# Editing a minibinder against cell wall protein phiA

The target is cell wall protein phiA from Botryosphaeriaceae.

Target sequence: MVQNFTLVAAKPGSPIDNSPITATQSGLHLKSHEQPAIFQLKGDELFLYNDPPAQKLYTDRSGMGQGILQYTRDAAAAATLNPNRIEQNGWAVHGDRLQLKGTNFLATPGGSGGSWAVWMNTGNPNPGGQSGGVEFEAKIVPVSHPTGHHYSTL

Starting minibinder, the first reference: GPALPYAALARHSRPLPEQAARQTKRAKERGDREDLARLERVSRFIDAPDPGTFAETMATLERLVEKYGTPAERREFRAIFAELRQ

Predicted complex (target, then binder):
Amino acid sequence: MVQNFTLVAAKPGSPIDNSPITATQSGLHLKSHEQPAIFQLKGDELFLYNDPPAQKLYTDRSGMGQGILQYTRDAAAAATLNPNRIEQNGWAVHGDRLQLKGTNFLATPGGSGGSWAVWMNTGNPNPGGQSGGVEFEAKIVPVSHPTGHHYSTL
Amino acid sequence: GPALPYAALARHSRPLPEQAARQTKRAKERGDREDLARLERVSRFIDAPDPGTFAETMATLERLVEKYGTPAERREFRAIFAELRQ
Repeated sequence: MVQNFTLVAAKPGSPIDNSPITATQSGLHLKSHEQPAIFQLKGDELFLYNDPPAQKLYTDRSGMGQGILQYTRDAAAAATLNPNRIEQNGWAVHGDRLQLKGTNFLATPGGSGGSWAVWMNTGNPNPGGQSGGVEFEAKIVPVSHPTGHHYSTL
Repeated sequence: GPALPYAALARHSRPLPEQAARQTKRAKERGDREDLARLERVSRFIDAPDPGTFAETMATLERLVEKYGTPAERREFRAIFAELRQ
């Protein structure tokens, strides 16, 4: 059956090392001081652990999205996603690390409250026009007693 | 030239394309070919944002959300646009 886990940034010596990934209204962030997001891997698709409607992780690779990690708000909104812009498949575990299509992640500073936005690492060092991006690996931390969590549907 | 608010645009990569898709569906249902052409330009902006057309693109989407959108969609877009102006 599907295991529940949190994701923690692994980049020793960086400001983001050991920070949990959180799901905020604007996407996935590090150092947001929100409760860590709980994830479930189902096949090659990644979901937030929540009550229905299901909220699936994707990256938006359009020129506007630049690889930012996002999650669906609900089924109706998910139906509007353009498959030429997004990656929803290819999530996989390698050891205790999670990757998307064999790629690790990038974090950029300058978010609300000193938070760092999370992007698929596409080779762009400055997604969102931000400087100071830090590459990191997403370390899986299993959760045996997950608590209910409400994620944004906005 | 003015820089695009790329970080804010990326933060709204959920709702902005959704609004464009909804208004495109509605414009198709009504057979409004001029609005479809306008929404095609919005779609091209989403795929390849251009500082020179940013203000025009947002104004176009605002007008089409006002024309076709529900009250909730209008409120959502106004909040997004206010943030993009910061």

All structures and effects described here come from computation, and none was measured in an experiment.

## Arg85 and the Met64 region

The first trial, D47E, is predicted to destabilize the complex greatly. Binder Asp47 forms a salt bridge with target Arg85 and a backbone hydrogen bond with target Gly63. Glu47 keeps both, but binder Ser43 and Ile46 lose their hold on Arg85. The longer side chain probably disturbs the arrangement around this arginine.

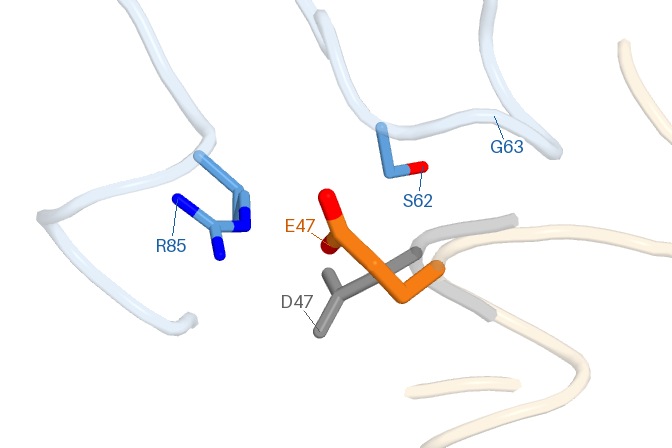
D47E near target Ser62, Gly63 and Arg85, with the old side chain gray, the new one orange and target residues blue. Each close-up shows one of several predicted models, with close polar atoms joined by dashes; the text goes by what most predictions agree on, which may be fewer bonds.

A21Q+D47N is a far poorer predicted binder. In the reference, Ala21 rests on target Thr80 and Asp47 pairs with Arg85. The variant cannot be placed reliably, so its contacts are unknown, and this trial cannot separate the edits.

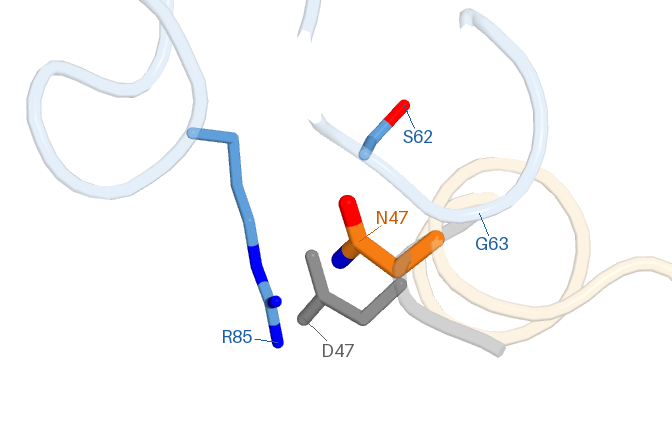
D47N beside target Ser62, Gly63 and Arg85.

The calculation strongly disfavors S13D. Binder Ser13 lies against target Asp60 and hydrogen-bonds to Gln70. No dependable pose emerges for Asp13, but a larger, negatively charged side chain could plausibly crowd this site and repel Asp60.

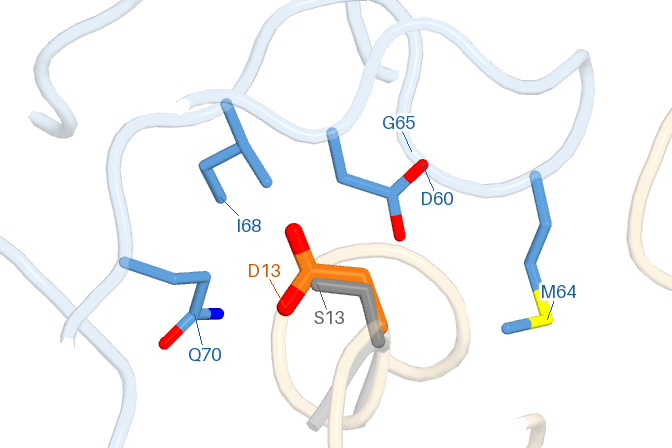
S13D laid onto the reference pose, with target Asp60, Met64 and Gln70.

L9E brings a large predicted loss. Binder Leu9 makes a hydrophobic contact with target Met64. The variant's placement is uncertain, though a carboxylate, which is costly to shield from water, seems a poor partner for methionine.

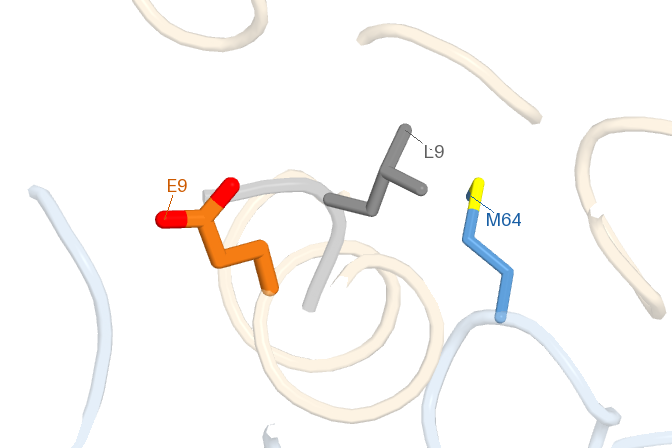
L9E laid onto the reference pose, next to target Met64.

With D47Y, the complex is predicted to be much less stable. Tyr47 keeps the backbone bond to target Gly63 but cannot form the salt bridge, and binder Ser43 also lets go of Arg85. New contacts, including binder Phe45 against target Met64, apparently do not compensate.

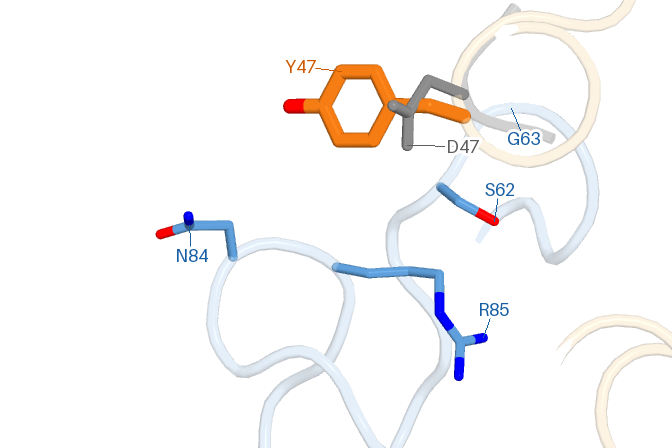
D47Y with target Gly63, Asn84 and Arg85.

D47N alone is also strongly disfavored by the calculation, and leaves no trustworthy pose. Asparagine is close to aspartate in size but lacks the charge that pairs with target Arg85. Together with the Glu and Tyr results, this suggests that position 47 needs both a negative charge and a short reach.

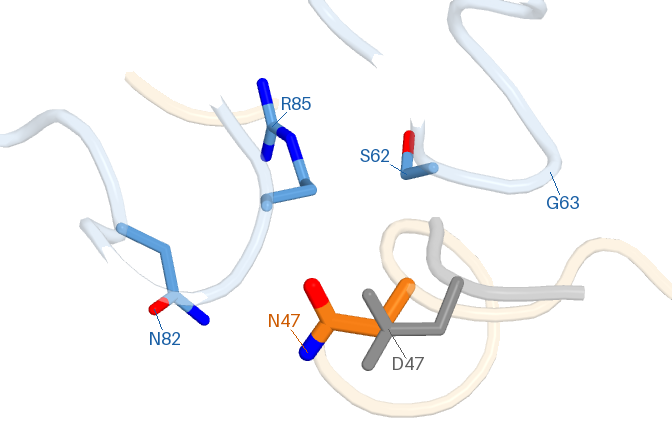
D47N with target Gly63, Asn82 and Arg85.

## Arg73 and nearby contacts

P15A+A55E is a predicted gain and becomes the reference. Binder position 15 only grazes target Arg73 before and after, and position 55, in the third helix, has no lasting target contact. Elsewhere, binder Phe45 settles against target Met64, while binder Ser13 and Arg14 stop packing against target Asp60 and Tyr71, respectively. These shifts do not clearly explain the gain. Removing a proline may steady the first helix, but neither edit is tested alone.

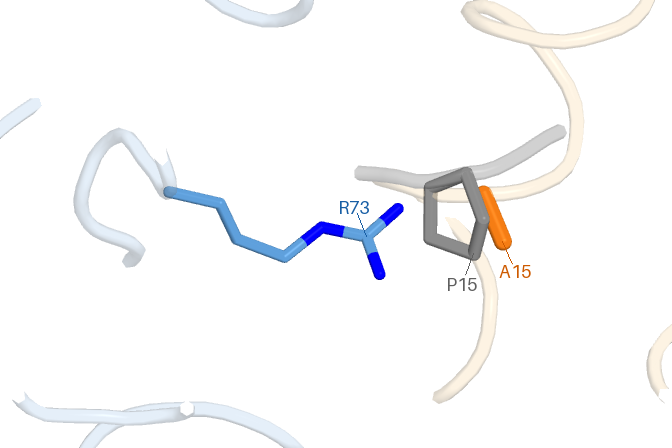
P15A near target Arg73.

Y6F+R14Q leaves predicted binding about the same, so the reference stays. Phe6 keeps Tyr6's contact with target Gly128 and adds Gln66. Binder Arg14 hydrogen-bonds to the target backbone at Gln25 and Tyr71, but sits near the like-charged Arg73. Gln14 keeps the Tyr71 bond, gives up Gln25, and bonds to target Tyr58 and Arg73. Gains and losses may cancel, within or between the edits.

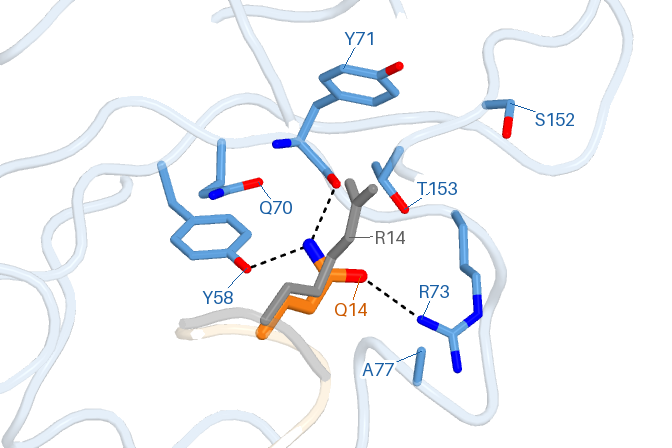
R14Q among target Tyr58, Gln70, Tyr71 and Arg73.

## From Arg85 to Trp119

S43A makes a much poorer predicted binder. Ser43 hydrogen-bonds to target Arg85 through both its backbone and its side chain, whereas Ala43 has no steady contact. Binder Ile46 also loses its packing on Arg85, although Asp47 gains some. The small hydroxyl appears to help hold the arginine in place.

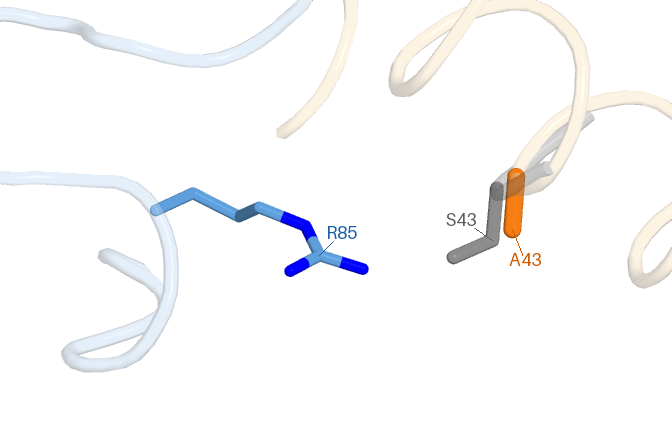
S43A opposite target Arg85.

For A7N+S13D, the predicted loss is large, and the binder adopts a different pose. The backbone bond from binder Ala7 to target Gly128 disappears, as does the bond from Ser13 to target Gln70. Asn7 merely brushes target Ile68 and Trp119, and Asp13 brushes Met64 and Arg85. S13D was already disfavored alone, so the effect of A7N is unclear.

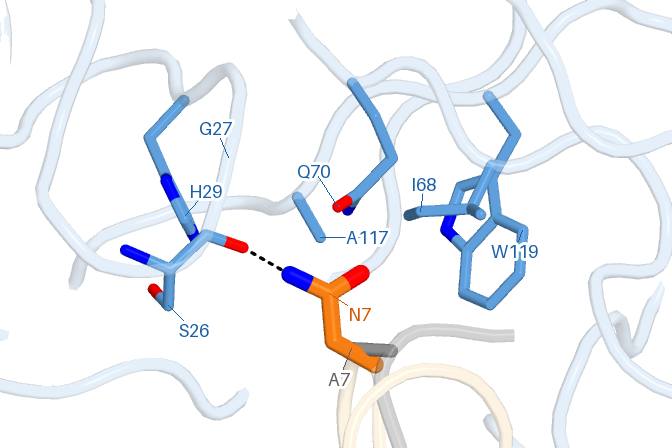
A7N with target Ile68, Gln70 and Trp119, with the old binder laid onto the new pose.

## The Gly63–Met64 loop

S13N+I46V is predicted to destabilize the complex severely. In the reference, Ser13 bonds to target Gln70, while Ile46 fits against target Met64 and Arg85 and forms a backbone hydrogen bond with Met64. Even these modest changes in size leave the pose unresolved, and either could be responsible.

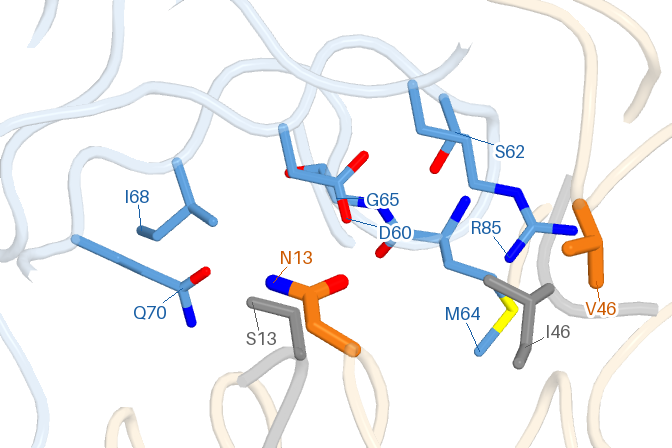
S13N+I46V with target Asp60, Met64, Gln70 and Arg85.

The calculation heavily disfavors I46L. Leu46 still touches target Met64 but loses the backbone bond to it and the packing on Arg85. Binder Ser43 and Phase-adjacent contacts aside, the damage is local to the second helix, where Ser43 releases Arg85 and Phe45 leaves Met64. Binder Tyr6 does gain contacts with target Gln66. Leucine and isoleucine differ only in branching, so shape seems to matter here as well as hydrophobicity.

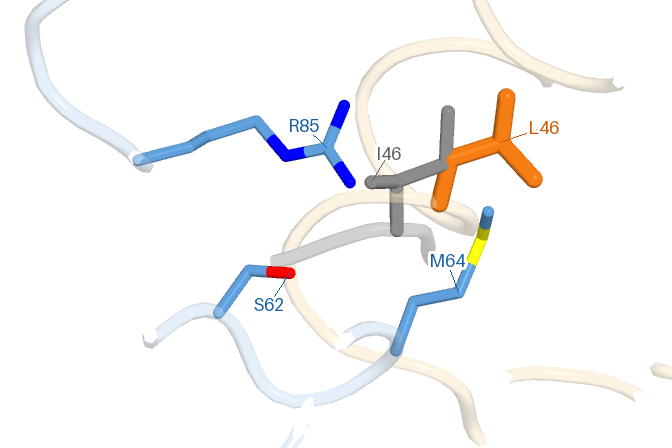
I46L with target Ser62, Met64 and Arg85.

P49L yields a far poorer predicted binder. Pro49, in a binder loop, nestles against target Gly63 and Met64, while Leu49 touches only Met64. The pose shifts, pulling binder Tyr6, Leu9 and Ala10 off target Gly128, Met64 and Trp119, respectively. The compact, rigid proline may help set the angle at which the binder docks.

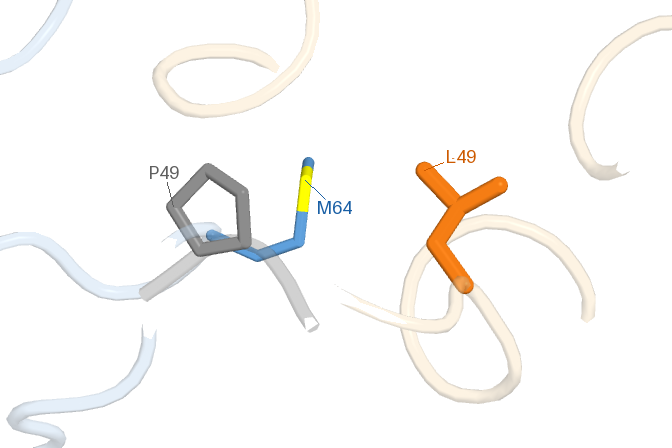
P49L beside target Met64, with the old binder laid onto the new pose.

## The first helix, from Asp60 to Gly128

P17E is predicted to stabilize the complex, and this variant becomes the reference. Glu17 lies against target Met64 as Pro17 did, but brings a like charge near target Asp60. Binder Tyr6 gains packing and a backbone bond with target Gln66, and Ala10 now meets target Ile68. Losses include the bonds from binder Ser13 to target Gln70 and from Arg14 to target Gln25. The local contacts do not explain the gain, which may come from a reseating of the first helix.

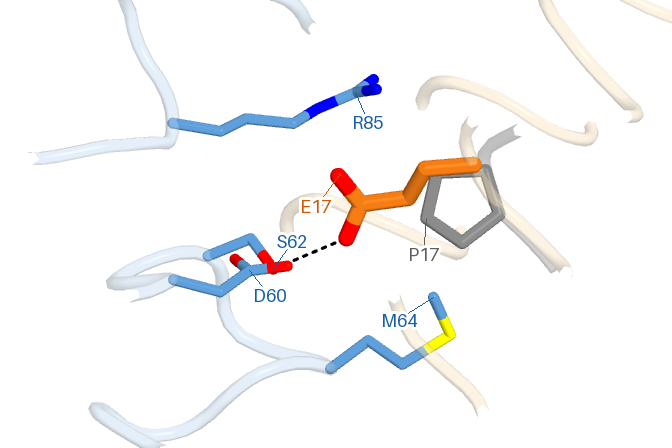
P17E with target Asp60, Ser62, Met64 and Arg85.

E17Y+I46V produces a large predicted loss. Tyr17 leaves target Met64 to hydrogen-bond with the backbone of Thr80 and Asn82 and lie against Leu81, Asn82 and Arg85. Val46 keeps the contacts of Ile46 and adds a backbone bond to target Gly63, while binder Arg14 trades its bond to target Leu154 for one to Gln25. The contacts give no clear reason for the loss, and neither edit can be singled out.

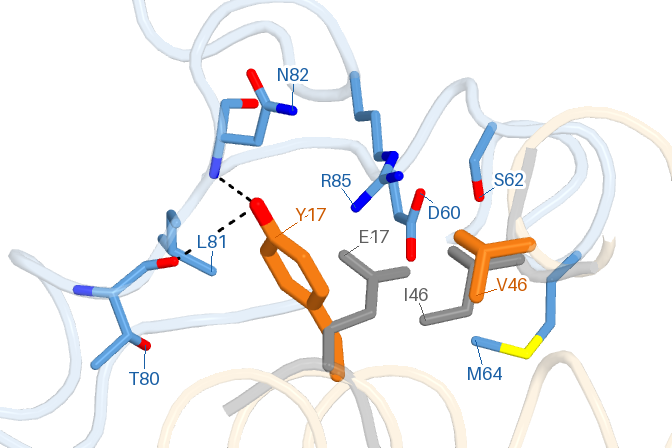
E17Y+I46V with target Met64, Thr80, Leu81, Asn82 and Arg85.

I46N is predicted to weaken the complex sharply. The variant has no reliable pose, so any explanation is tentative. A polar amide is probably a poor substitute for the hydrocarbon that Ile46 presents to target Met64 and Arg85.

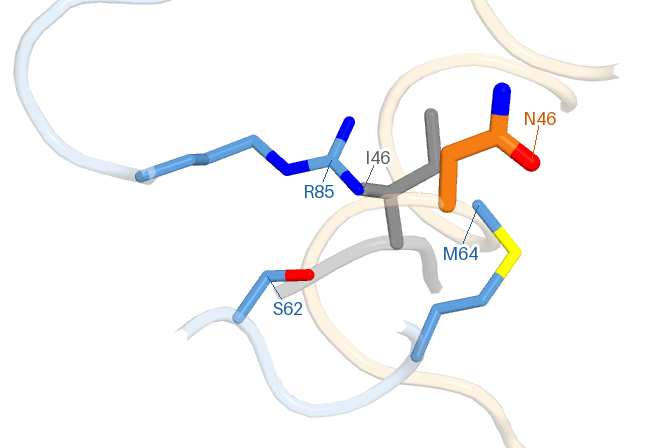
I46N near target Ser62, Met64 and Arg85.

E17K is strongly disfavored by the calculation. Lys17 replaces the like-charge encounter with a salt bridge to target Asp60 and adds a hydrogen bond to Ser62. However, it leaves Met64, and the contacts of binder Tyr6 with target Gln66 and of Ala10 with target Ile68 vanish. The seating of the helix may matter more than an attractive local charge pair.

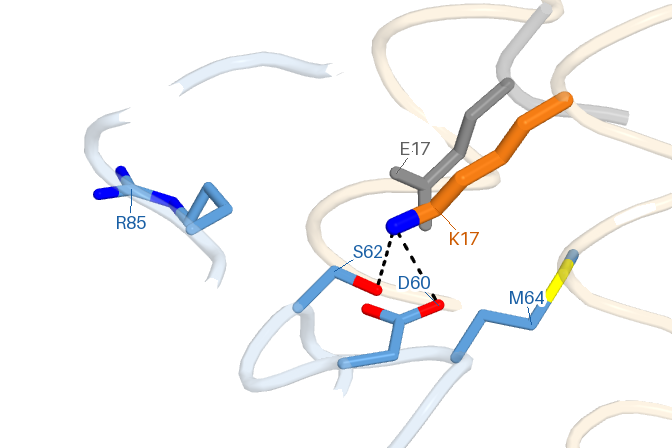
E17K with target Asp60, Ser62, Met64 and Arg85.

A7G+S13D is a much poorer predicted binder, with no credible pose. In the reference, Ala7 packs against target Gly128 and shares a backbone bond with it, while Ser13 only skims Asp60, Gln70 and their neighbors. Glycine may loosen the helix, but Asp13, present in earlier large losses, could be enough by itself.

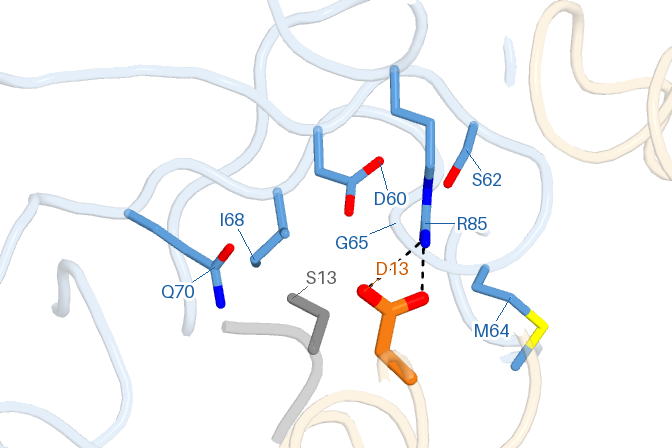
S13D among target Asp60, Met64, Ile68 and Gln70.

A7G+A10F is predicted to destabilize the complex substantially. Gly7 loses the backbone bond and packing with target Gly128. Phe10 keeps Ala10's contacts with target Ile68 and Trp119 and extends to Gly128 and Gln130, while binder Tyr6 comes off target Gln66 and Arg11 off target Ser26. The ring may wedge the helix outward, or glycine may make it too flexible.

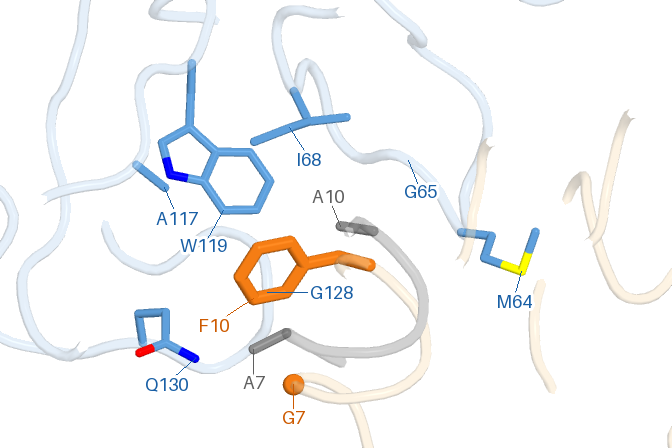
A7G+A10F with target Ile68, Trp119, Gly128 and Gln130.

## The whole interface

The best design carries P15A+P17E+A55E. It is a far better predicted binder than the starting design, and its interface is modelled with confidence.

Final sequence: GPALPYAALARHSRALEEQAARQTKRAKERGDREDLARLERVSRFIDAPDPGTFEETMATLERLVEKYGTPAERREFRAIFAELRQ

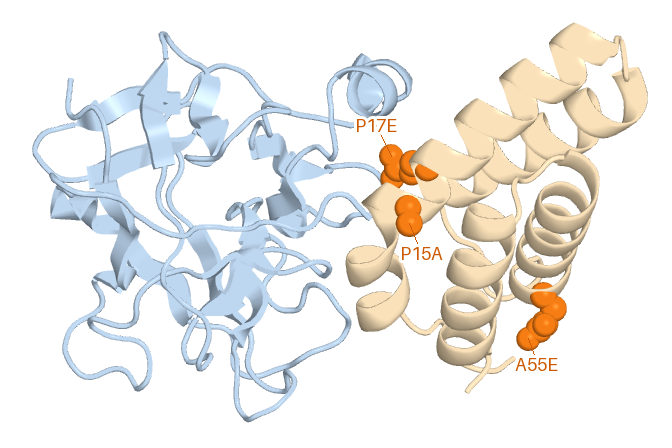
The final complex, with the target pale blue, the binder pale orange and side chains that differ from the start as orange spheres.

The predictions favor a closely fitted group of binder residues around target Arg85 and the Gly63–Met64 loop: a small hydroxyl at Ser43, isoleucine's hydrophobic shape at Ile46, a short acid at Asp47 and a compact ring at Pro49. Even conservative replacements at 43, 46 and 47 bring large predicted losses.

Along the binder's first helix, they favor hydrophobic Leu9 against target Met64 and glutamate at 17 over proline or lysine. Small residues at 7, 10 and 13 appear to suit the close approach to target Gly128, Trp119 and Asp60, although Ala7 and Ala10 are changed only in pairs of edits. Positions 6 and 14 tolerate another aromatic and another hydrogen-bonding residue when changed together. Binder Glu18 and Glu76 form salt bridges with target Arg73 but remain untested, and Ala15 and Glu55 are favored only as a pair.

The calculations argue against acids at binder positions 9 and 13, against lengthening or neutralizing Asp47, and against adding a local contact at the cost of the surrounding ones.